The target was a Rieske domain-containing protein from Methylobacterium.

Target sequence: MTWIPVADLAEFEGRPVLAREAAGHALALYRVEGVVYATQARCTHAGALLTEGEVVEGYVECPAHYGLFEIATGRAQGGPVCRDLATYPVRVEGTRVWVEVGPEGA

Starting nanobody, numbered sequentially: QVQLQESGGGLVQAGGSLRLSCAASGTILSMYLTGWYRQAPGKEREFVATITPAGGTRYADSVKGRFTISRDNAKNTVYLQMNSLKPEDTAVYYCAVRENFRRGETYWGQGTQVTVSS

All structures and binding outcomes described here were computed, and none was measured experimentally.

## Design 1: R58T and F101M

Binder Arg58, in CDR2, formed a salt bridge with target Glu33, hydrogen-bonded to the Glu57 backbone and lay against Gly58 and Tyr59. Binder Phe101, in CDR3, contacted target Glu61 through packing and a backbone hydrogen bond. With both replaced, binding probably deteriorated. No reliable pose emerged, so neither substitution could be singled out.

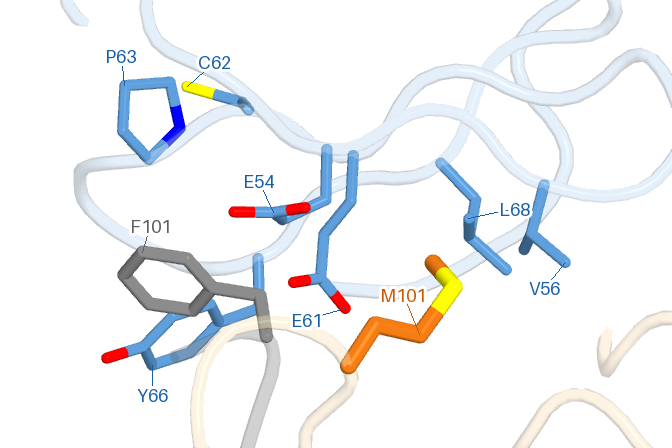
F101M near target Glu61 and Tyr66, with the old side chain gray, the new one orange and target residues blue. Throughout, dashed lines are the polar contacts of just the one model drawn; the description keeps to bonds found in a majority of the models.

## Design 2: A54G and F101I

Binder Ala54, in CDR2, rested on target Gln77, their backbones hydrogen-bonded, while binder Phe101 lay against target Glu61. Predicted affinity was lower than for the starting nanobody. The binding mode was uncertain; glycine may have loosened CDR2, or branched isoleucine may have fitted poorly in CDR3.

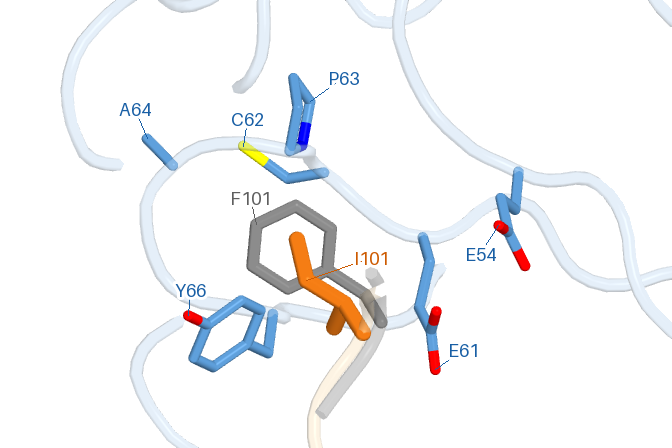
F101I near target Glu61, Pro63 and Tyr66.

## Design 3: A54V and N100K

Binder Ala54 was again replaced at its contact with target Gln77, together with CDR3 Asn100, which touched and hydrogen-bonded to target Tyr66. These substitutions raised predicted affinity, making this design the current lead.

Val54 kept alanine's contacts, and Lys100 lay against Tyr66 without the hydrogen bond. Binder Thr50 and Phe101 gained contacts with target Tyr59, though binder Phe47 left target Glu57. The larger side chains may have settled the loops more snugly.

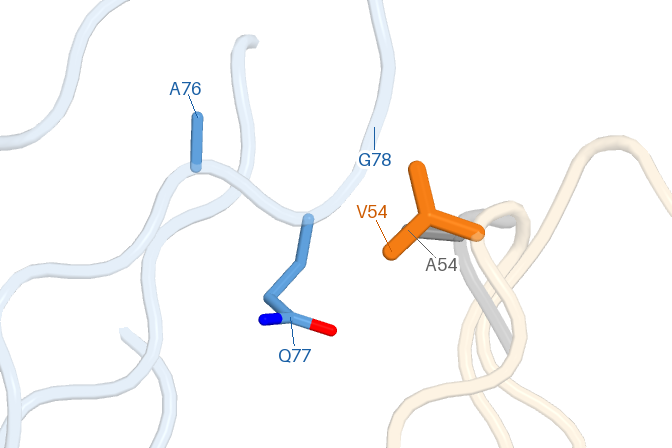
A54V beside target Ala76, Gln77 and Gly78.

## Design 4: K100A and R102V

Binder Lys100 touched target Tyr66. Binder Arg102, also in CDR3, lay against target Glu54 and Tyr66 and hydrogen-bonded to Glu61 and the Pro63 backbone. The resulting binder was predicted to be looser than the current lead.

Ala100 still reached Tyr66, but Val102 made no lasting contact, and binder Arg98 lost its salt bridge to target Glu57. Removing positive charge near target glutamates was a plausible cause.

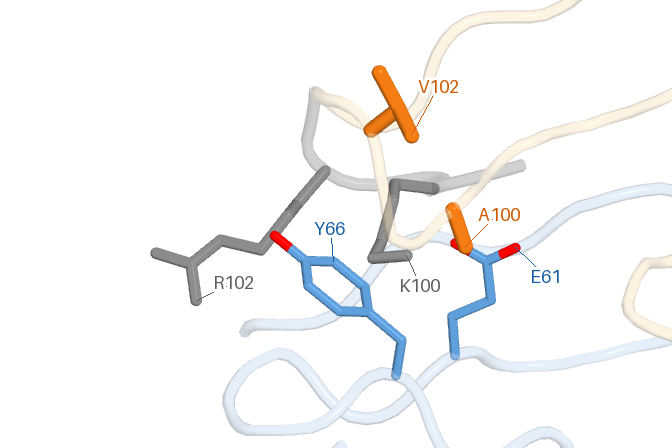
R102V and K100A near target Glu61 and Tyr66, with the old binder laid onto the new pose.

## Design 5: T50Y and K100W

Binder Thr50, in CDR2, hydrogen-bonded to target Tyr59, and binder Lys100 rested on target Tyr66. For this variant, predicted affinity declined sharply. The complex could not be modelled reliably, although crowding by one or both aromatic rings was conceivable.

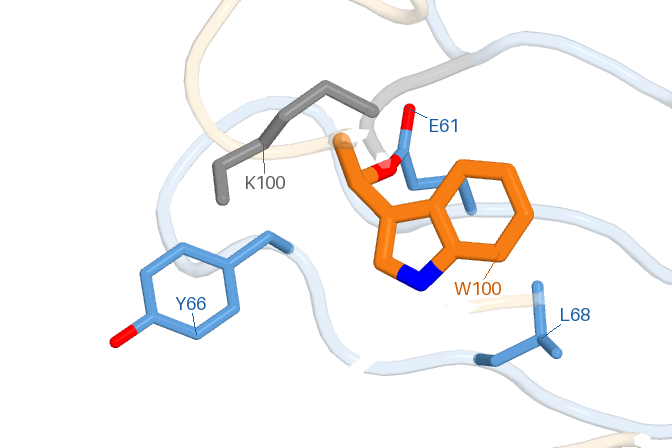
K100W near target Glu61, Tyr66 and Leu68.

## Design 6: G56S and R58P

In CDR2, binder Gly56 grazed target Tyr59 and Gln77, while binder Arg58 lay on Tyr59 and hydrogen-bonded to the target's Glu57 backbone. This pair seemed to hurt predicted binding badly, and no dependable pose was found. Replacing glycine and introducing proline both restrict the backbone, which may have distorted CDR2.

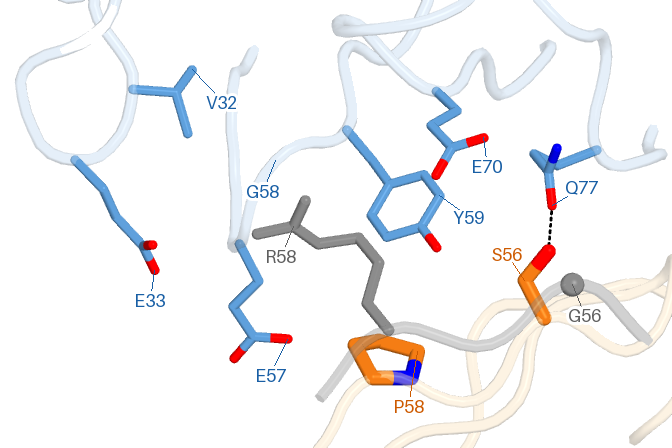
R58P and G56S near target Glu57, Tyr59 and Gln77.

## Design 7: R58K and R98Y

Binder Arg58 contacted target Tyr59 and the Glu57 backbone. Binder Arg98, in CDR3, touched target Val56 and formed a salt bridge with Glu57. For this variant, binding probably improved, and it became the current lead.

Lys58 only brushed the target, and Tyr98 kept the Val56 contact without the salt bridge. Binder Phe47 returned to target Glu57, while binder Thr50 lost its hydrogen bond. These contacts did not readily explain the gain.

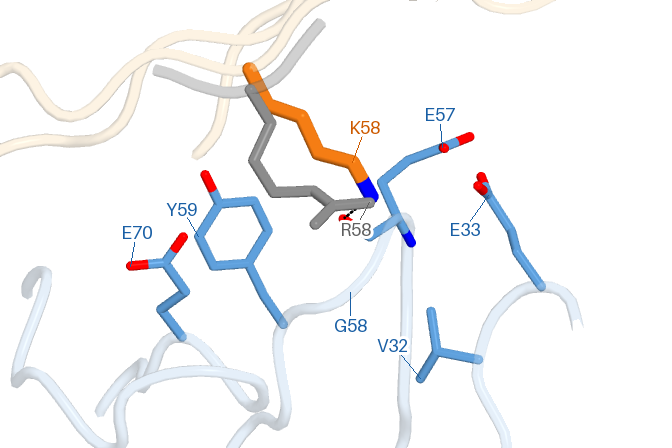
R58K near target Glu33, Glu57, Tyr59 and Glu70.

## Design 8: V54K, Y98R, F101L and R102S

Binder Val54 contacted target Gln77, and binder Tyr98 touched target Val56. Binder Phe101 now covered target Glu54, Val55, Val56, Tyr59, Glu61 and Leu68, while binder Arg102 met target Glu54 and the Glu52 backbone. Predicted affinity fell below that of the current lead.

Lys54 and Arg98 preserved their predecessors' contacts, but Leu101 and Ser102 disengaged. The smaller side chains probably left this pose without much of its CDR3 support.

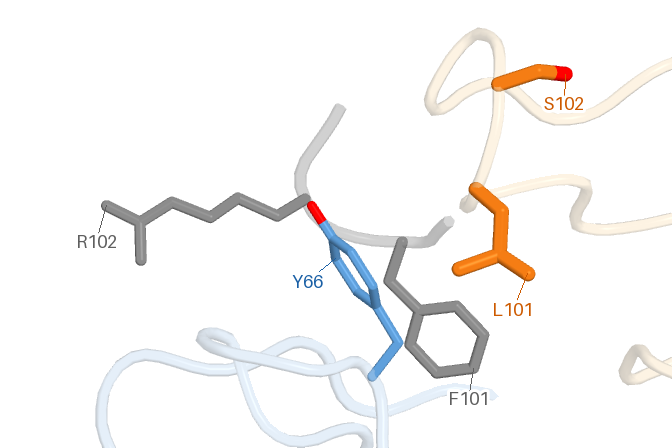
F101L and R102S with target Tyr66, the old binder laid onto the new pose.

## Design 9: T50I and G104W

Binder Thr50 only skimmed target Glu57 and Tyr59, and CDR3 Gly104 had no lasting contact. The substitutions lowered predicted affinity greatly.

Yet Ile50 settled against both target residues, Trp104 reached target Glu54, and binder Leu33 gained target Leu68. The contacts did not explain the loss, a reminder that touching more surface need not mean a better fit.

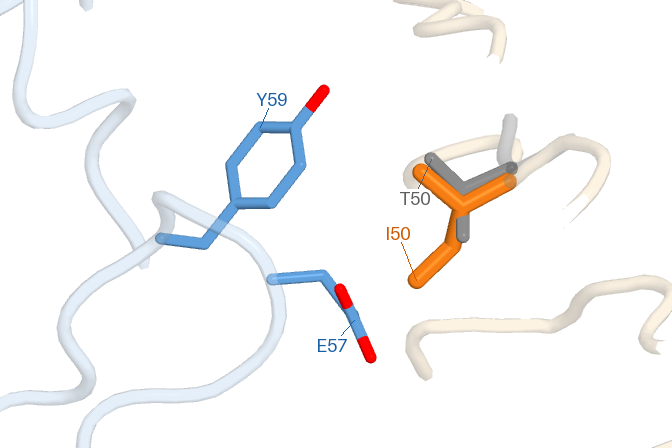
T50I beside target Glu57 and Tyr59.

## Design 10: L33Y, Y98W, K100S and R102Y

Binder Leu33, in CDR1, rested on target Tyr59. In CDR3, Tyr98 touched target Val56, Lys100 touched target Tyr66, and Arg102 met target Glu54 and the Glu52 backbone. The resulting binder was expected to be far looser than the current lead. Its placement was unresolved, leaving added bulk and lost positive charge as possible causes.

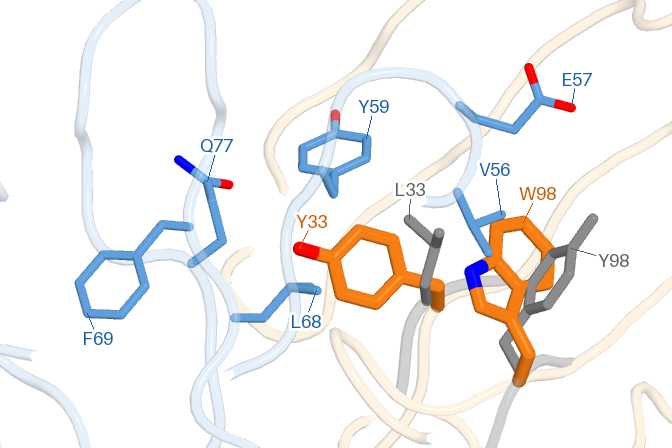
Y98W and L33Y near target Val56, Tyr59 and Leu68, with the variant laid onto the earlier pose.

## Design 11: L33I, V54T, Y98F and F101Y

Binder Leu33, Val54 and Tyr98 contacted target Tyr59, Gln77 and Val56, respectively, and binder Phe101 spread over the target strands bearing Val56 and Tyr59. For this variant, computed affinity declined steeply. No trustworthy pose showed why, but even conservative changes in branching or hydroxyl groups can disturb close packing.

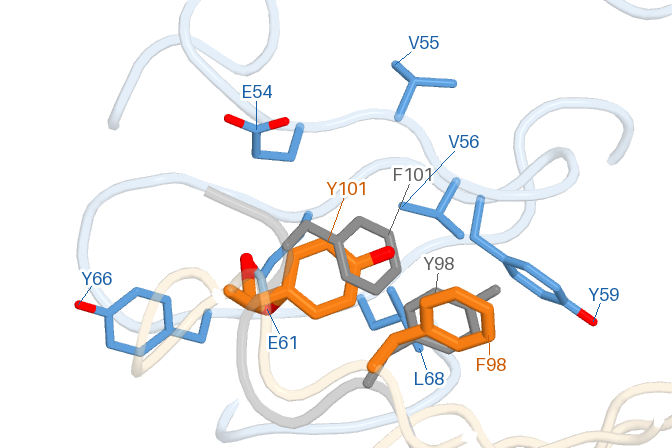
F101Y and Y98F near target Val56, Tyr59 and Glu61.

## Design 12: Y32F and G104W

Neither binder Tyr32, in CDR1, nor binder Gly104 touched the target consistently. Replacing them seemed to harm predicted binding severely.

Phe32 remained unengaged. Trp104 lay on target Glu54, Val56 and Glu61, while binder Phe101 lost target Glu54, Val55 and Val56. Tryptophan apparently competed with phenylalanine for the same surface.

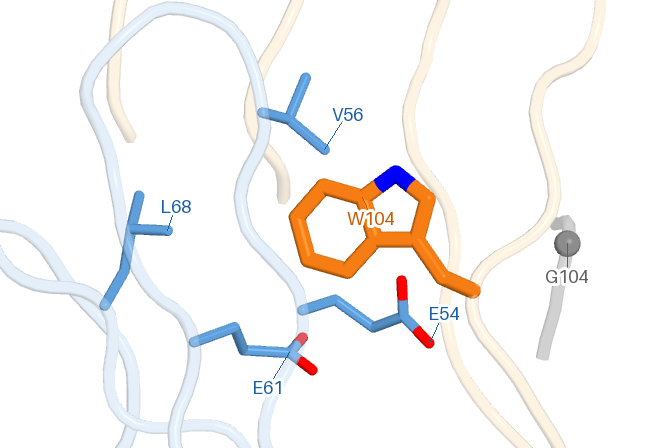
G104W near target Glu54, Val56 and Glu61.

## Design 13: Y32F, Y98R, E99Q and G104W

Binder Tyr32 and Gly104 lacked lasting contacts, Tyr98 touched target Val56, and CDR3 Glu99 grazed target Glu61. For this variant, binding probably improved, and it became the current lead.

The pose shifted. Arg98 kept the Val56 contact and formed salt bridges with target Glu54 and Glu61. Trp104 lay against target Glu61 and Tyr66 and hydrogen-bonded to the Cys62 backbone. Binder Met31 and Phe32 also reached target Tyr66, and binder Leu33 gained target Val56 and Leu68. Gln99 made no stable contact, and binder Phe101 again lost target Glu54, Val55 and Val56.

Only Y98R and E99Q separated this design from design 12. Together they made CDR3 more positive beside an acidic patch, which plausibly favored a pose where tryptophan fitted. Their separate contributions remained unknown.

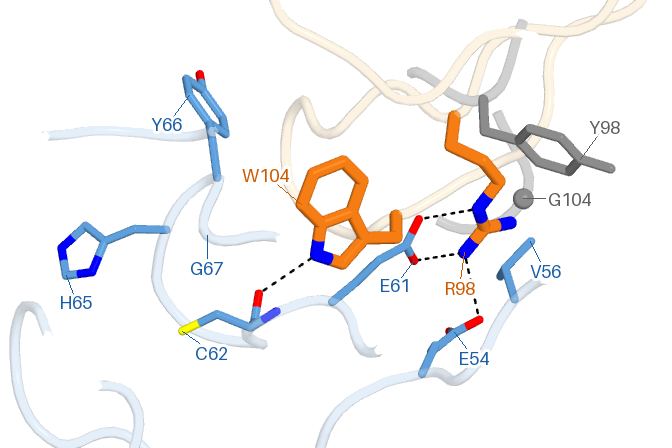
Y98R and G104W near target Glu54, Glu61, Cys62 and Tyr66.

## Design 14: L33P, P53S, G56A and R98Y

Binder Leu33 rested on target Val56, Tyr59 and Leu68. In CDR2, Pro53 touched target Gln77 and Gly78, and Gly56 skimmed target Tyr59 and Gln77. Binder Arg98 paired with target Glu54 and Glu61. Predicted affinity dropped far below that of the current lead.

No convincing pose emerged. Tyrosine, acceptable at position 98 in design 7, could not supply the salt bridges of the shifted pose, and the other substitutions may have reshaped the loops.

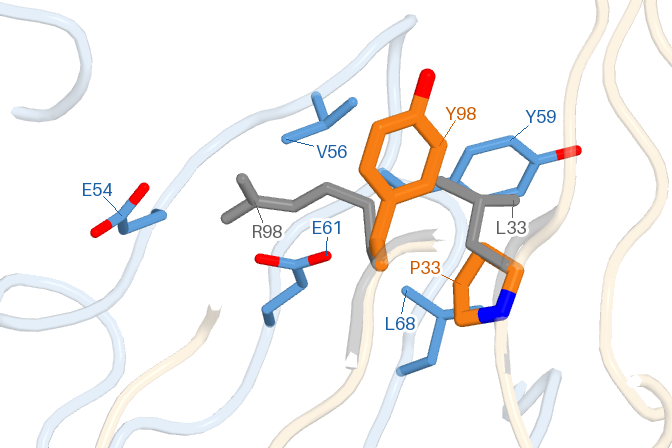
R98Y and L33P near target Glu54, Val56, Tyr59 and Glu61, with the variant laid onto the earlier pose.

## Design 15: K100L and W104Y

Binder Lys100 lay against target Pro63 and Tyr66. Binder Trp104 touched target Glu61 and Tyr66 and hydrogen-bonded to the Cys62 backbone. These substitutions lowered predicted affinity.

Leu100 retained only Tyr66, and Tyr104 only Glu61. Tyrosine apparently could not reproduce the indole's breadth and hydrogen-bond geometry, although losing lysine's reach and charge may also have mattered.

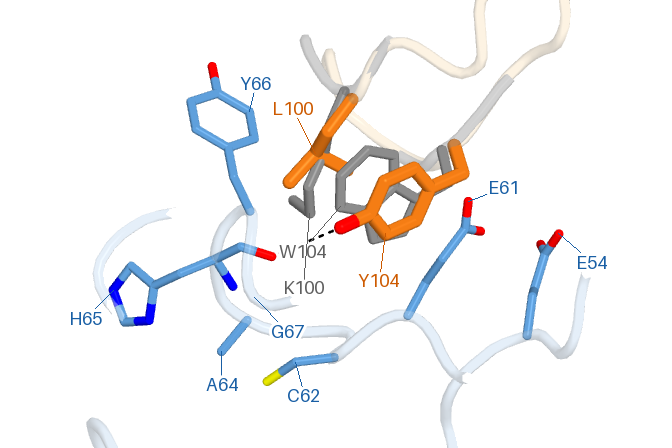
W104Y and K100L near target Glu61, Cys62 and Tyr66.

## Design 16: K58R and W104G

Binder Lys58 now lay on target Tyr59 and formed a salt bridge with Glu70, while binder Trp104 contacted target Glu61, Cys62 and Tyr66. The resulting binder was predicted to be much looser than the current lead.

Arg58 kept Tyr59 but exchanged Glu70 for target Gly58 and the Glu57 backbone. Gly104 made no lasting contact, and binder Met31 and Phe32 left target Tyr66. A new salt bridge between binder Lys100 and target Glu61 did not compensate. Tryptophan may have organized the packing around Tyr66, but its removal was not tested alone.

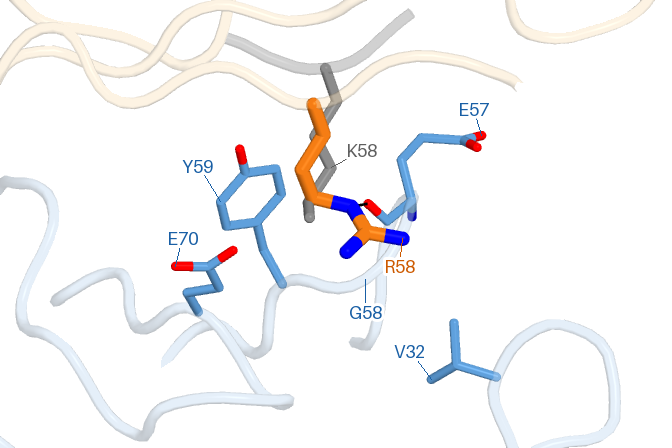
K58R near target Glu57, Gly58, Tyr59 and Glu70.

## What the predictions favored

Design 13 was the best overall, carrying Y32F, A54V, R58K, E99Q, N100K and G104W. It was predicted to bind far better than the starting nanobody, with moderate confidence in its modelled interface.

Final sequence: QVQLQESGGGLVQAGGSLRLSCAASGTILSMFLTGWYRQAPGKEREFVATITPVGGTKYADSVKGRFTISRDNAKNTVYLQMNSLKPEDTAVYYCAVRQKFRRWETYWGQGTQVTVSS

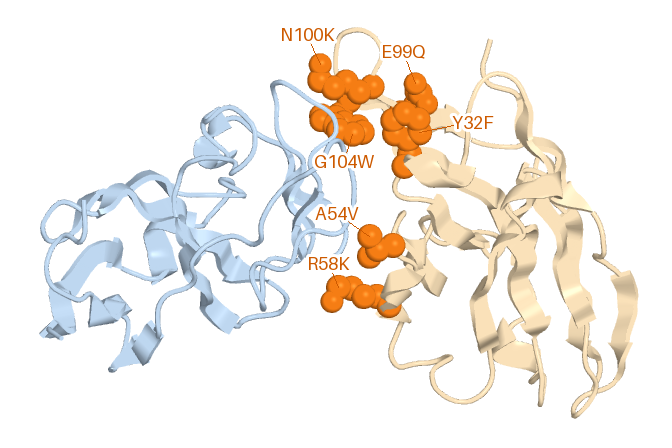
The final complex, with the target pale blue, the binder pale orange and side chains that differ from the start as orange spheres.

The predictions favored positive side chains facing the target's acidic strands: binder Arg98 at target Glu54 and Glu61, and binder Lys58 at target Glu70, with neutral glutamine at binder position 99. They also favored enclosing target Tyr66 with the rings of binder Phe32 and Trp104 and the long side chains of Met31 and Lys100. Trp104 appeared useful only in the shifted pose, alongside Arg98 and Gln99.

The rest of the interface came largely from the starting nanobody. Aliphatic binder Leu33 covered target Val56, Tyr59 and Leu68, while compact Thr52, Pro53 and Val54 held target Gln77 through packing and hydrogen bonds. Binder Thr50 and the framework aromatics Tyr37 and Phe47 met target Glu57.

The predictions disfavored designs that enlarged binder Thr50, replaced Leu33, Gly56, Phe101 or Arg102, introduced proline at position 33 or 58, or shrank Trp104 once it was seated. Because every design combined substitutions, these preferences applied more firmly to the combinations than to any single residue.